# Fitting an antibody Fv to an ATP synthase delta/epsilon domain

An aspartate sits beside a proline in a short loop between two strands of this target, the N-terminal domain-containing ATP synthase F1 delta/epsilon subunit protein from a Bacteroidales bacterium. All structures and binding outcomes here are predictions, with no measured affinities behind them.

Target: MKLEVLSEKGVLVSKEVSSVILPGLEGSFGILPDHTPFLSMLTKGHLTYFAPDETSMDIEGGFVEVRNDRVCVCLTV

Starting Fv: VH: QVQLVQSGAEVKKPGSSVKVSCEASGVSDITRSISWVRQAPGQGLEWMGGIVPNLDEANYAQKFQGRVTITADGLTSTVYMELSRLRSEDTAVYFCARKQPISISDTRRKIIWGQGTMVTVSA VL: DIQMTQSPSSLSASVGDRVTITCRASQSIDDYLNWYQQKPGKAPSLLIFSADDLASGVPSRFSGSGSGTDFTLTISSLQPEDFATYYCQQTASTTRTFGQGTKVEIK

The two are predicted to dock like this:
Amino acid sequence: MKLEVLSEKGVLVSKEVSSVILPGLEGSFGILPDHTPFLSMLTKGHLTYFAPDETSMDIEGGFVEVRNDRVCVCLTV
Amino acid sequence: QVQLVQSGAEVKKPGSSVKVSCEASGVSDITRSISWVRQAPGQGLEWMGGIVPNLDEANYAQKFQGRVTITADGLTSTVYMELSRLRSEDTAVYFCARKQPISISDTRRKIIWGQGTMVTVSA
Amino acid sequence: DIQMTQSPSSLSASVGDRVTITCRASQSIDDYLNWYQQKPGKAPSLLIFSADDLASGVPSRFSGSGSGTDFTLTISSLQPEDFATYYCQQTASTTRTFGQGTKVEIK
Repeated sequence: MKLEVLSEKGVLVSKEVSSVILPGLEGSFGILPDHTPFLSMLTKGHLTYFAPDETSMDIEGGFVEVRNDRVCVCLTV
Repeated sequence: QVQLVQSGAEVKKPGSSVKVSCEASGVSDITRSISWVRQAPGQGLEWMGGIVPNLDEANYAQKFQGRVTITADGLTSTVYMELSRLRSEDTAVYFCARKQPISISDTRRKIIWGQGTMVTVSA
Repeated sequence: DIQMTQSPSSLSASVGDRVTITCRASQSIDDYLNWYQQKPGKAPSLLIFSADDLASGVPSRFSGSGSGTDFTLTISSLQPEDFATYYCQQTASTTRTFGQGTKVEIK
């Protein structure tokens, strides 16, 4: 599963990952490989990914698009 | 800033068990993975195991499989390492460690370590 | 578990020297290799991750190279604060392993 995390500065993360945990409006949620297509807003909170080790990033919000085993996160400034 | 604060030094008899705690100070840190690493006096580093608390998933080095148990308490933001059937060669400093969150301004990795806990096993 | 072998076990060097430490894995670990520095009485600190990426706050005189089974840590110009023990660690397997360490001493 491919994760890309984008900001106004460009691509912050571009990695093959086993899972992603994201801060949603109703709490944290996970994306696993072969997830169904999905588009959602992200809140302030923790973005966490495993590749294969855990890495986390504190974010102020943004949105995520999941499609074709790709996770694209666009961060707000 | 997240800090990892470990429980104090312990003296144990052979055959007993020790349980070392590692408390994350700061908000909501129990969701991140914690590793345990030990170092006997004058020796190198040994990775013992790790846990991902939000997945309740622990992994152990083969050497410690069956003697070490790593658990997490989300209510207290604390991870525990318990080592059973202690022997003199288990005398060591035990460290917990975790990755610091990366930021938009610095995506370089940083690891935070606890202060270490000395465990002495003697008759 | 994947075995990690460091070379040399110790070395003596002077301030300003170029220092090279090697690490060999018993099987391919791609670039999933970290380097740590440890001073006596202190916890280790991360220097290099993913074989060649500098950790936060690490001076540019430190560099890493390699992939697969053979890896190198280089200190381009040794400083007084660099006298320490250095460890490699593979992170390709969920069961991590450290090398035995390399002690860098003042000549």

Numbering is sequential along each chain. Antibody residues carry VH or VL, and unlabelled residues are the target's.

That aspartate, D53, began in salt bridges with VH K99 and VL R96. CDR-H3 ran along the following strand, and CDR-H2 touched F50. Each mutant was made from, and compared with, the template, meaning the best design so far.

## The D53 loop and the E54–D58 strand

VH P101W replaced a CDR-H3 proline that grazed S56 and D58. The predicted binding call was a loss. The mutant could not be placed reliably on the target, perhaps because tryptophan is bulky and gives up proline's backbone restraint.

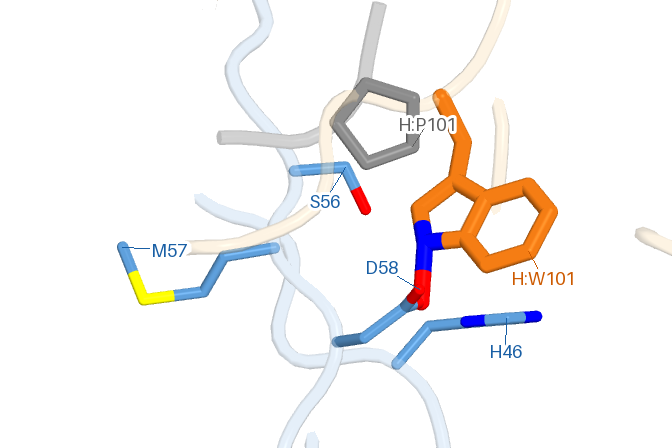
VH P101W near H46, S56, M57 and D58, with the old side chain gray, the new one orange and the target's residues blue. These views use one predicted model apiece and draw its polar contacts as dashes; the text follows the consensus of the predictions, so the two can differ.

VH S28R/S103D came with VL R96K. VH S28 had no stable contact, VH S103 brushed M57, and VL R96 paired with D53. As a result, predicted affinity decreased, and no dependable binding mode emerged. Lysine keeps the charge but lacks arginine's forked hydrogen-bonding group, though either VH mutation could equally have been responsible.

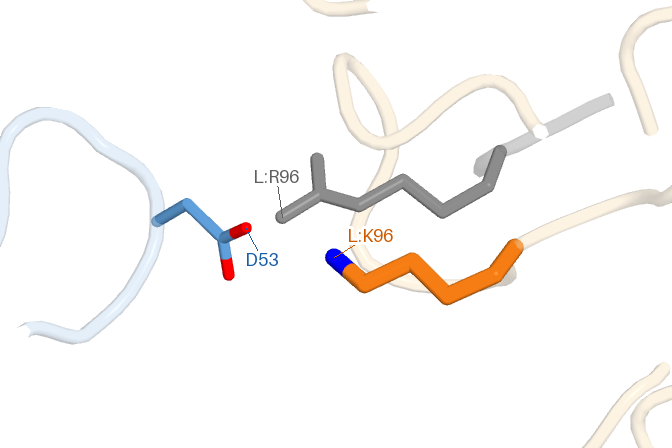
VL R96K beside D53.

VH P101L/I102Y was combined with VL T91N. VH I102 lay against T55 and M57 and hydrogen-bonded backbone to backbone with S56, while VH P101 grazed the strand and VL T91 the loop. This variant lost predicted affinity. Its placement was uncertain, so crowding along the strand is only a guess.

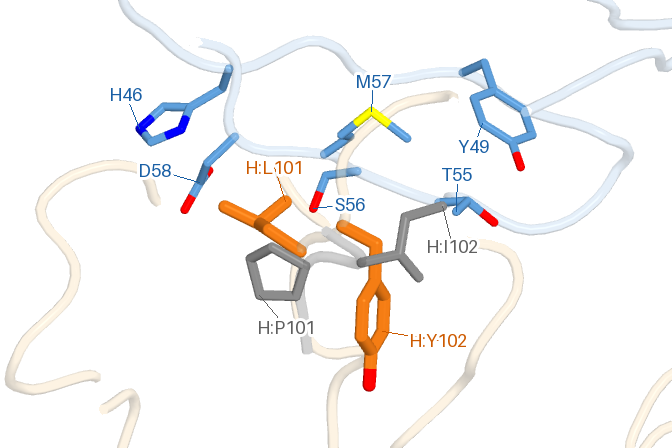
VH P101L/I102Y, laid onto the template's pose, near H46 and T55–D58.

VH S33A removed a CDR-H1 hydroxyl, at a serine that held E54 through both side chain and backbone. The computed call was a loss, with no trustworthy model of the complex. Since alanine lacks only that hydroxyl, its hydrogen bond to E54 probably mattered.

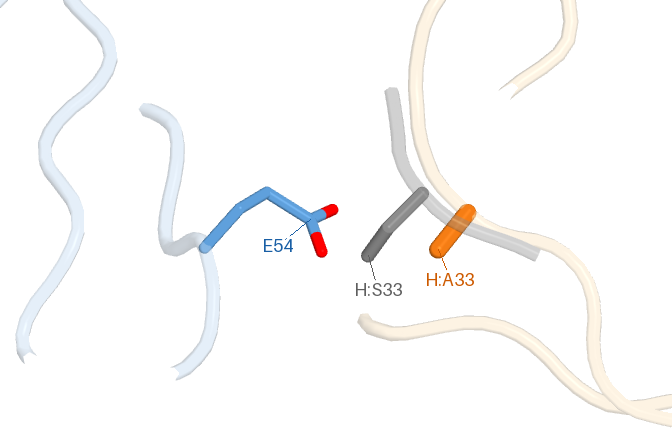
VH S33A next to E54.

## The I21 patch and the CDR-H3 base

In VH N54L/T107P/R109K, the old asparagine only skimmed I21, the threonine rested on L12, and the arginine brushed D53 and T55. Predicted affinity increased, and this mutant became the template.

The pose shifted. VH L54 settled on I21, S28 and F29, VH K109 formed a salt bridge with D53, and VH P107 had no lasting contact. VH T31 and VH L55 also reached I21, and VH P101 met H46. In exchange, VH R32 gave up its bonds to S56 and D58, and VH I102 left T55. Covering a greasy patch with leucine plausibly helped, but no mutation was tested alone.

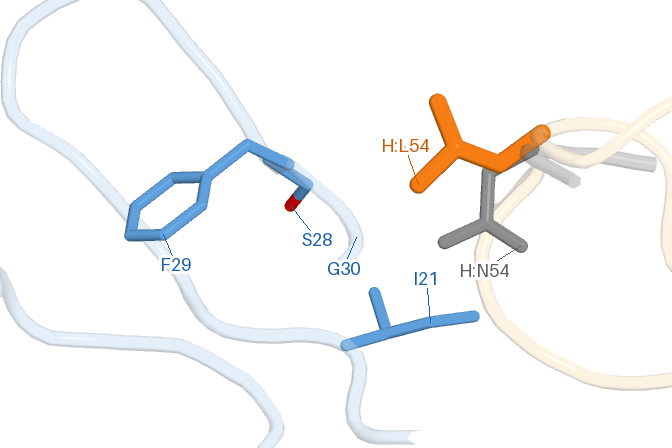
VH N54L by I21, S28, F29 and G30, with the old binder laid onto the new pose.

VH L55V shortened the neighbouring CDR-H2 leucine, which lay on I21. The variant lost computed affinity and had no convincing pose. Valine is also hydrophobic, but it branches closer to the backbone and may not have reached I21.

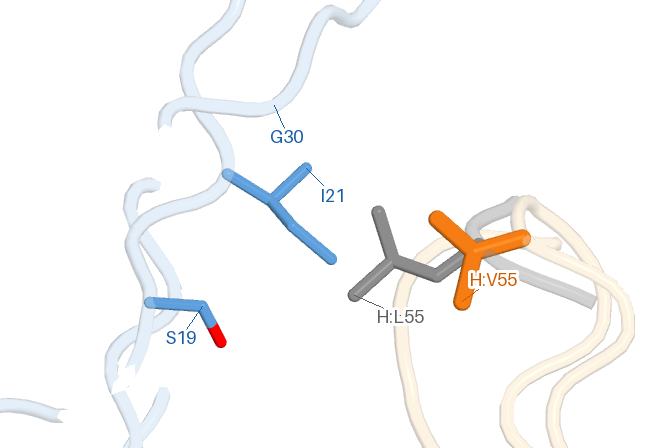
VH L55V near S19, I21 and G30.

VH K99L replaced the lysine that paired with D53 and hydrogen-bonded to the E54 backbone. The predicted call was a large gain, and the mutation was carried into the template. Leucine packed against E54 and T55. With VH K109 already serving D53, another lysine was probably dispensable. Charges are costly to bury, whereas leucine can cover the carbon portions of polar residues.

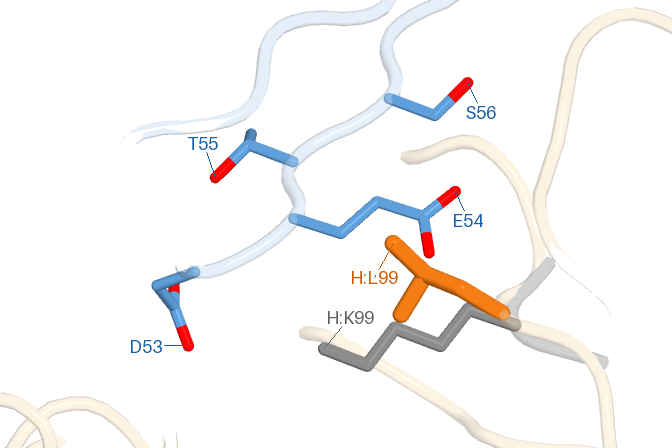
VH K99L beside D53–S56.

## The strand edge and CDR-L3

VH E57K/A58I/I102Y changed two positions with no regular contact, plus the isoleucine that now touched M57 and paired its backbone with S56 and D58. Modelled affinity decreased.

VH Y102 kept those interactions and added packing on T55 and S56, while VH K57 grazed S18 and VH I58 stayed clear. Across the interface, VL Y32 bonded to the A51 backbone, but VL T91 lost its backbone bond and packing with D53, and VL T94 left P52. The weaker hold on the loop may have outweighed the added contacts.

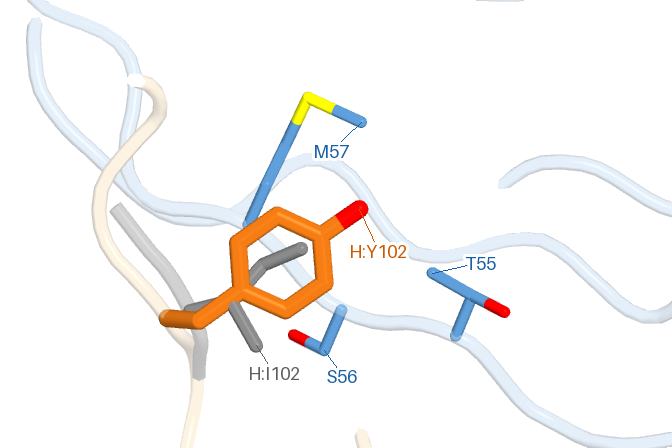
VH I102Y alongside T55, S56 and M57.

VL S93G removed a side chain at a position that only brushed P52. This variant lost predicted affinity. Glycine made no persistent contact, and VL T91 let go of D53 while VL Y32 engaged A51 and P52. Glycine's flexibility may have loosened CDR-L3, so even a marginal contact residue could matter for loop shape.

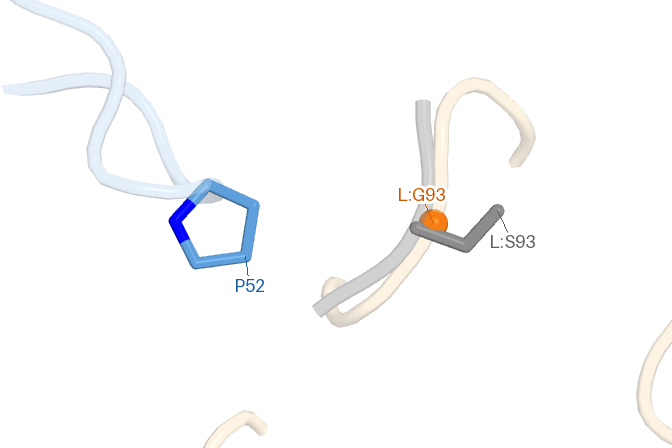
VL S93G near P52.

VH L99Y put a ring in place of the leucine lying on E54 and T55. The computed call was a loss. Tyrosine touched only E54, although VH I102 picked up T55. The space seemed to suit a flexible aliphatic side chain better than a large, flat one.

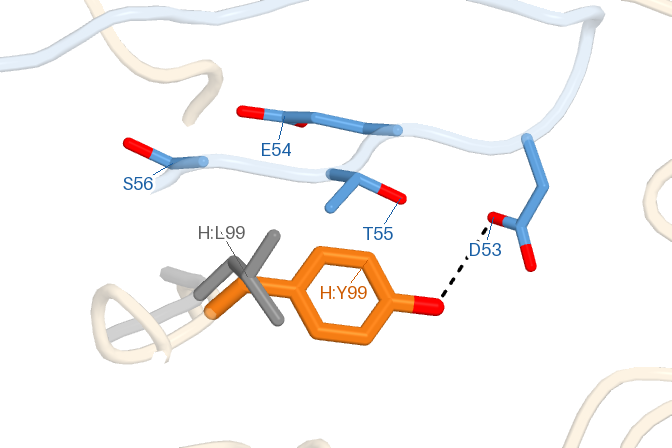
VH L99Y beside D53–S56.

## The F50 face and the surrounding rim

VH R32T/V52R was joined by VL T94I, at residues that had packed on S56, F50 and P52, respectively. Predicted affinity fell sharply. VH T32 touched E54, VH R52 stayed on F50 and hydrogen-bonded to S19, and VL I94 lost P52. Elsewhere, VH L55 left I21, VH P101 left M57, and VL T91 lost its backbone bond to D53. Fitting arginine into a valine's space may have displaced these contacts, but its share is unknown.

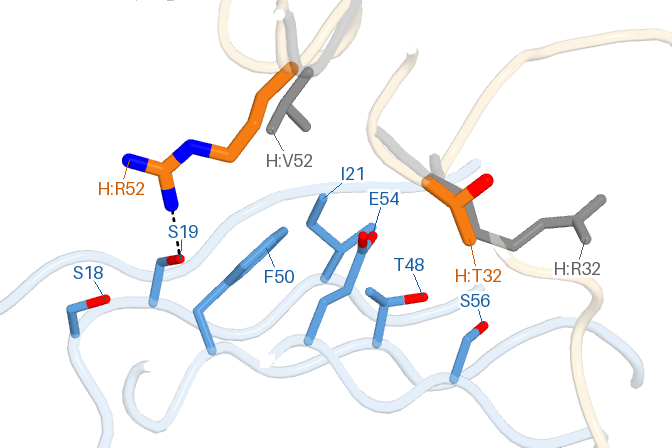
VH R32T/V52R near S19, I21, F50, E54 and S56.

VH I30N/L99V came with VL T95V. Of the old residues, only VH L99 had steady contacts, on E54 and T55. The variant lost a great deal of predicted affinity. Valine scarcely reached E54, and the other new residues remained out of contact. VH I104 gained M57, but VH P101 lost it, and VH R32 and the VH I102 backbone released S56. Valine was plausibly too short, though the other mutations could have altered loop shapes.

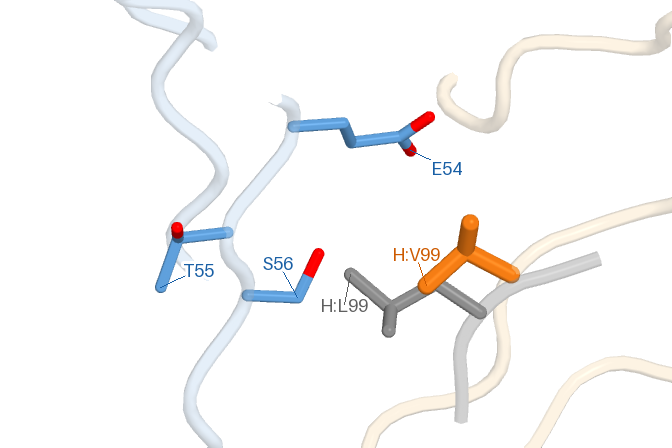
VH L99V near E54, T55 and S56.

VH L55Y enlarged a leucine resting on I21. The predicted call was a large loss. Tyrosine spread over S19, I21, G30 and L32, and VL Y32 gained A51 and P52. However, VL T91 lost its backbone bond and packing with D53, and VL T94 left P52. The ring may have nudged the whole Fv, which together with the valine result suggests a narrow size preference.

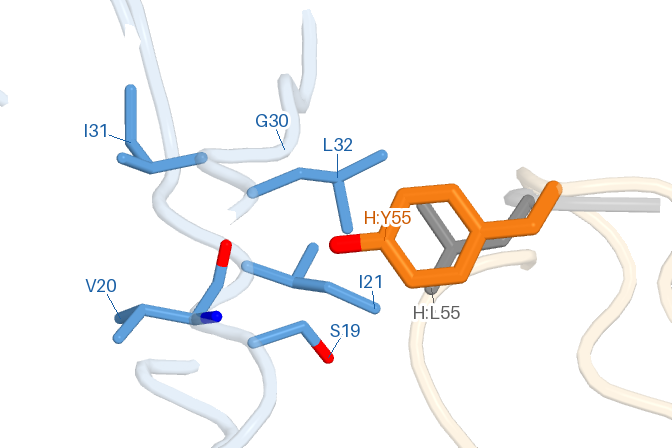
VH L55Y among S19, I21, G30 and L32.

VH P101D was combined with VL A92S/T94E. The proline had covered H46, S56 and M57, while VL A92 grazed P52 and VL T94 packed on it. Computed affinity dropped steeply. VH D101 held no stable contact, VL S92 skimmed A51 and P52, VL E94 stayed on P52, and VH R32 bonded to T48. Lost proline packing is a likely contributor, as is added negative charge facing an acidic site.

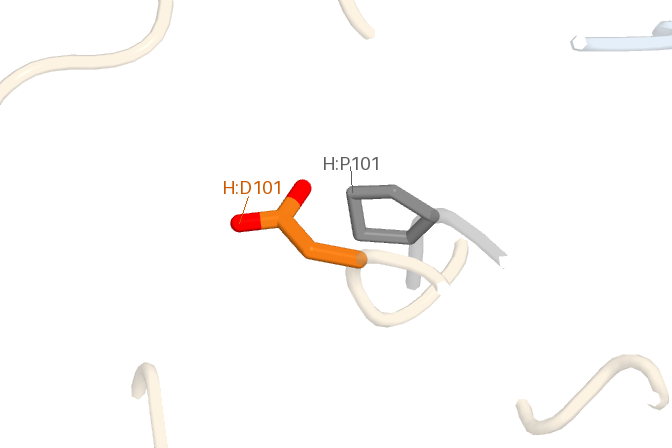
VH P101D, with the old binder laid onto the new pose and no target residue close enough to draw.

VH V52Y/I102F/I104R enlarged residues that sat on F50, M57 and L12, respectively. This variant lost much of its predicted affinity. No reliable complex was obtained, so contacts could not explain the result, though extra bulk and a charge beside L12 are both suspects.

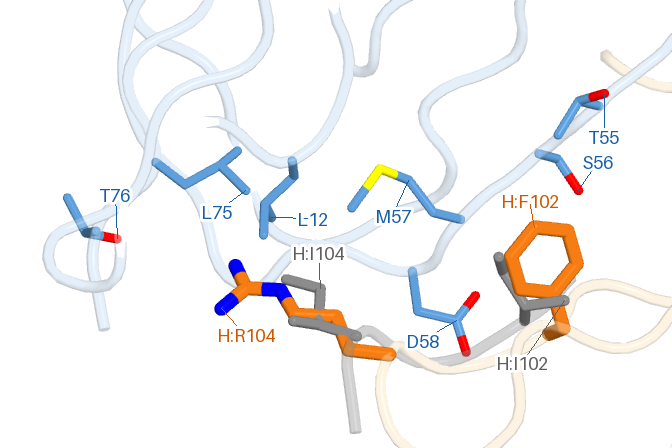
VH I102F/I104R near L12, T55–D58 and L75.

VH T31D/S33N/L54Q replaced a threonine on I21, the serine bonded to E54, and the leucine covering I21, S28 and F29. The modelled call was a large loss. VH D31 only brushed H46 and T48, VH N33 bonded to E54 without the backbone interaction, and VH Q54 lost F29. VH L55 gained S19, G30 and L32, but VH R32 left S56 and VL T91 lost its hydrogen bonds to D53. Polar groups probably suited the I21 patch poorly, although these effects cannot be separated.

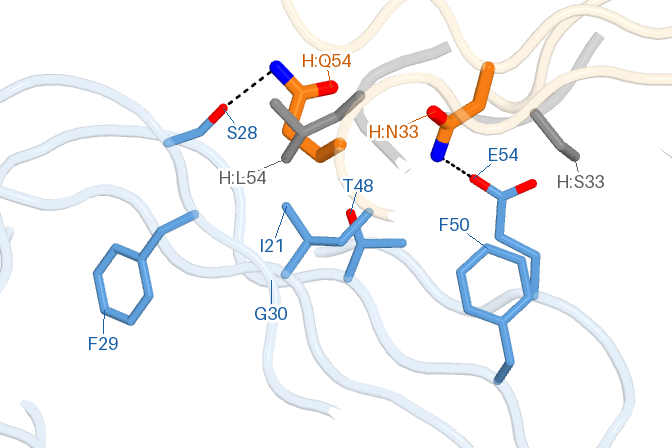
VH S33N/L54Q near I21, S28, F29, F50 and E54.

## The whole interface

The best design overall was VH N54L/K99L/T107P/R109K with VL unchanged. It was predicted to bind far better than the start, with a confidently modelled interface.

Final Fv: VH: QVQLVQSGAEVKKPGSSVKVSCEASGVSDITRSISWVRQAPGQGLEWMGGIVPLLDEANYAQKFQGRVTITADGLTSTVYMELSRLRSEDTAVYFCARLQPISISDPRKKIIWGQGTMVTVSA VL: DIQMTQSPSSLSASVGDRVTITCRASQSIDDYLNWYQQKPGKAPSLLIFSADDLASGVPSRFSGSGSGTDFTLTISSLQPEDFATYYCQQTASTTRTFGQGTKVEIK

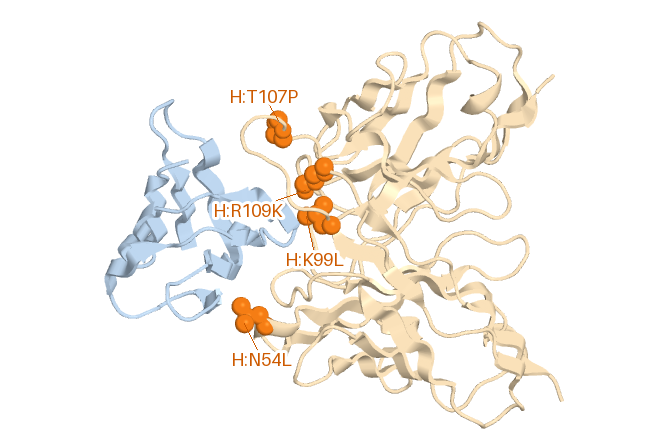
The final complex, with the target pale blue, the Fv pale orange and the side chains that differ from the start as orange spheres.

The predictions favored a polar grip on the loop and the residue after it. VH K109 supplied a positive charge for D53, VL T91 hydrogen-bonded to it, and VL R96 bonded to the P52 backbone, with VL S93 apparently supporting CDR-L3. E54 was best served by a small hydroxyl at VH S33.

Around that grip, they favored moderately sized nonpolar side chains: VH L99 on E54 and T55, and VH L54 and VH L55 on the I21 patch. VH V52 on F50, VH P101 on H46, S56 and M57, VH I102 along the strand and VH I104 on L12 also stayed, though of these only VH P101 was mutated alone.

They disfavored tyrosine or valine at VH 55, lysine or tyrosine at VH 99, tryptophan at VH 101 and glycine at VL 93. Extra contacts did not bring a predicted gain in any mutant that loosened VL T91's hold on D53.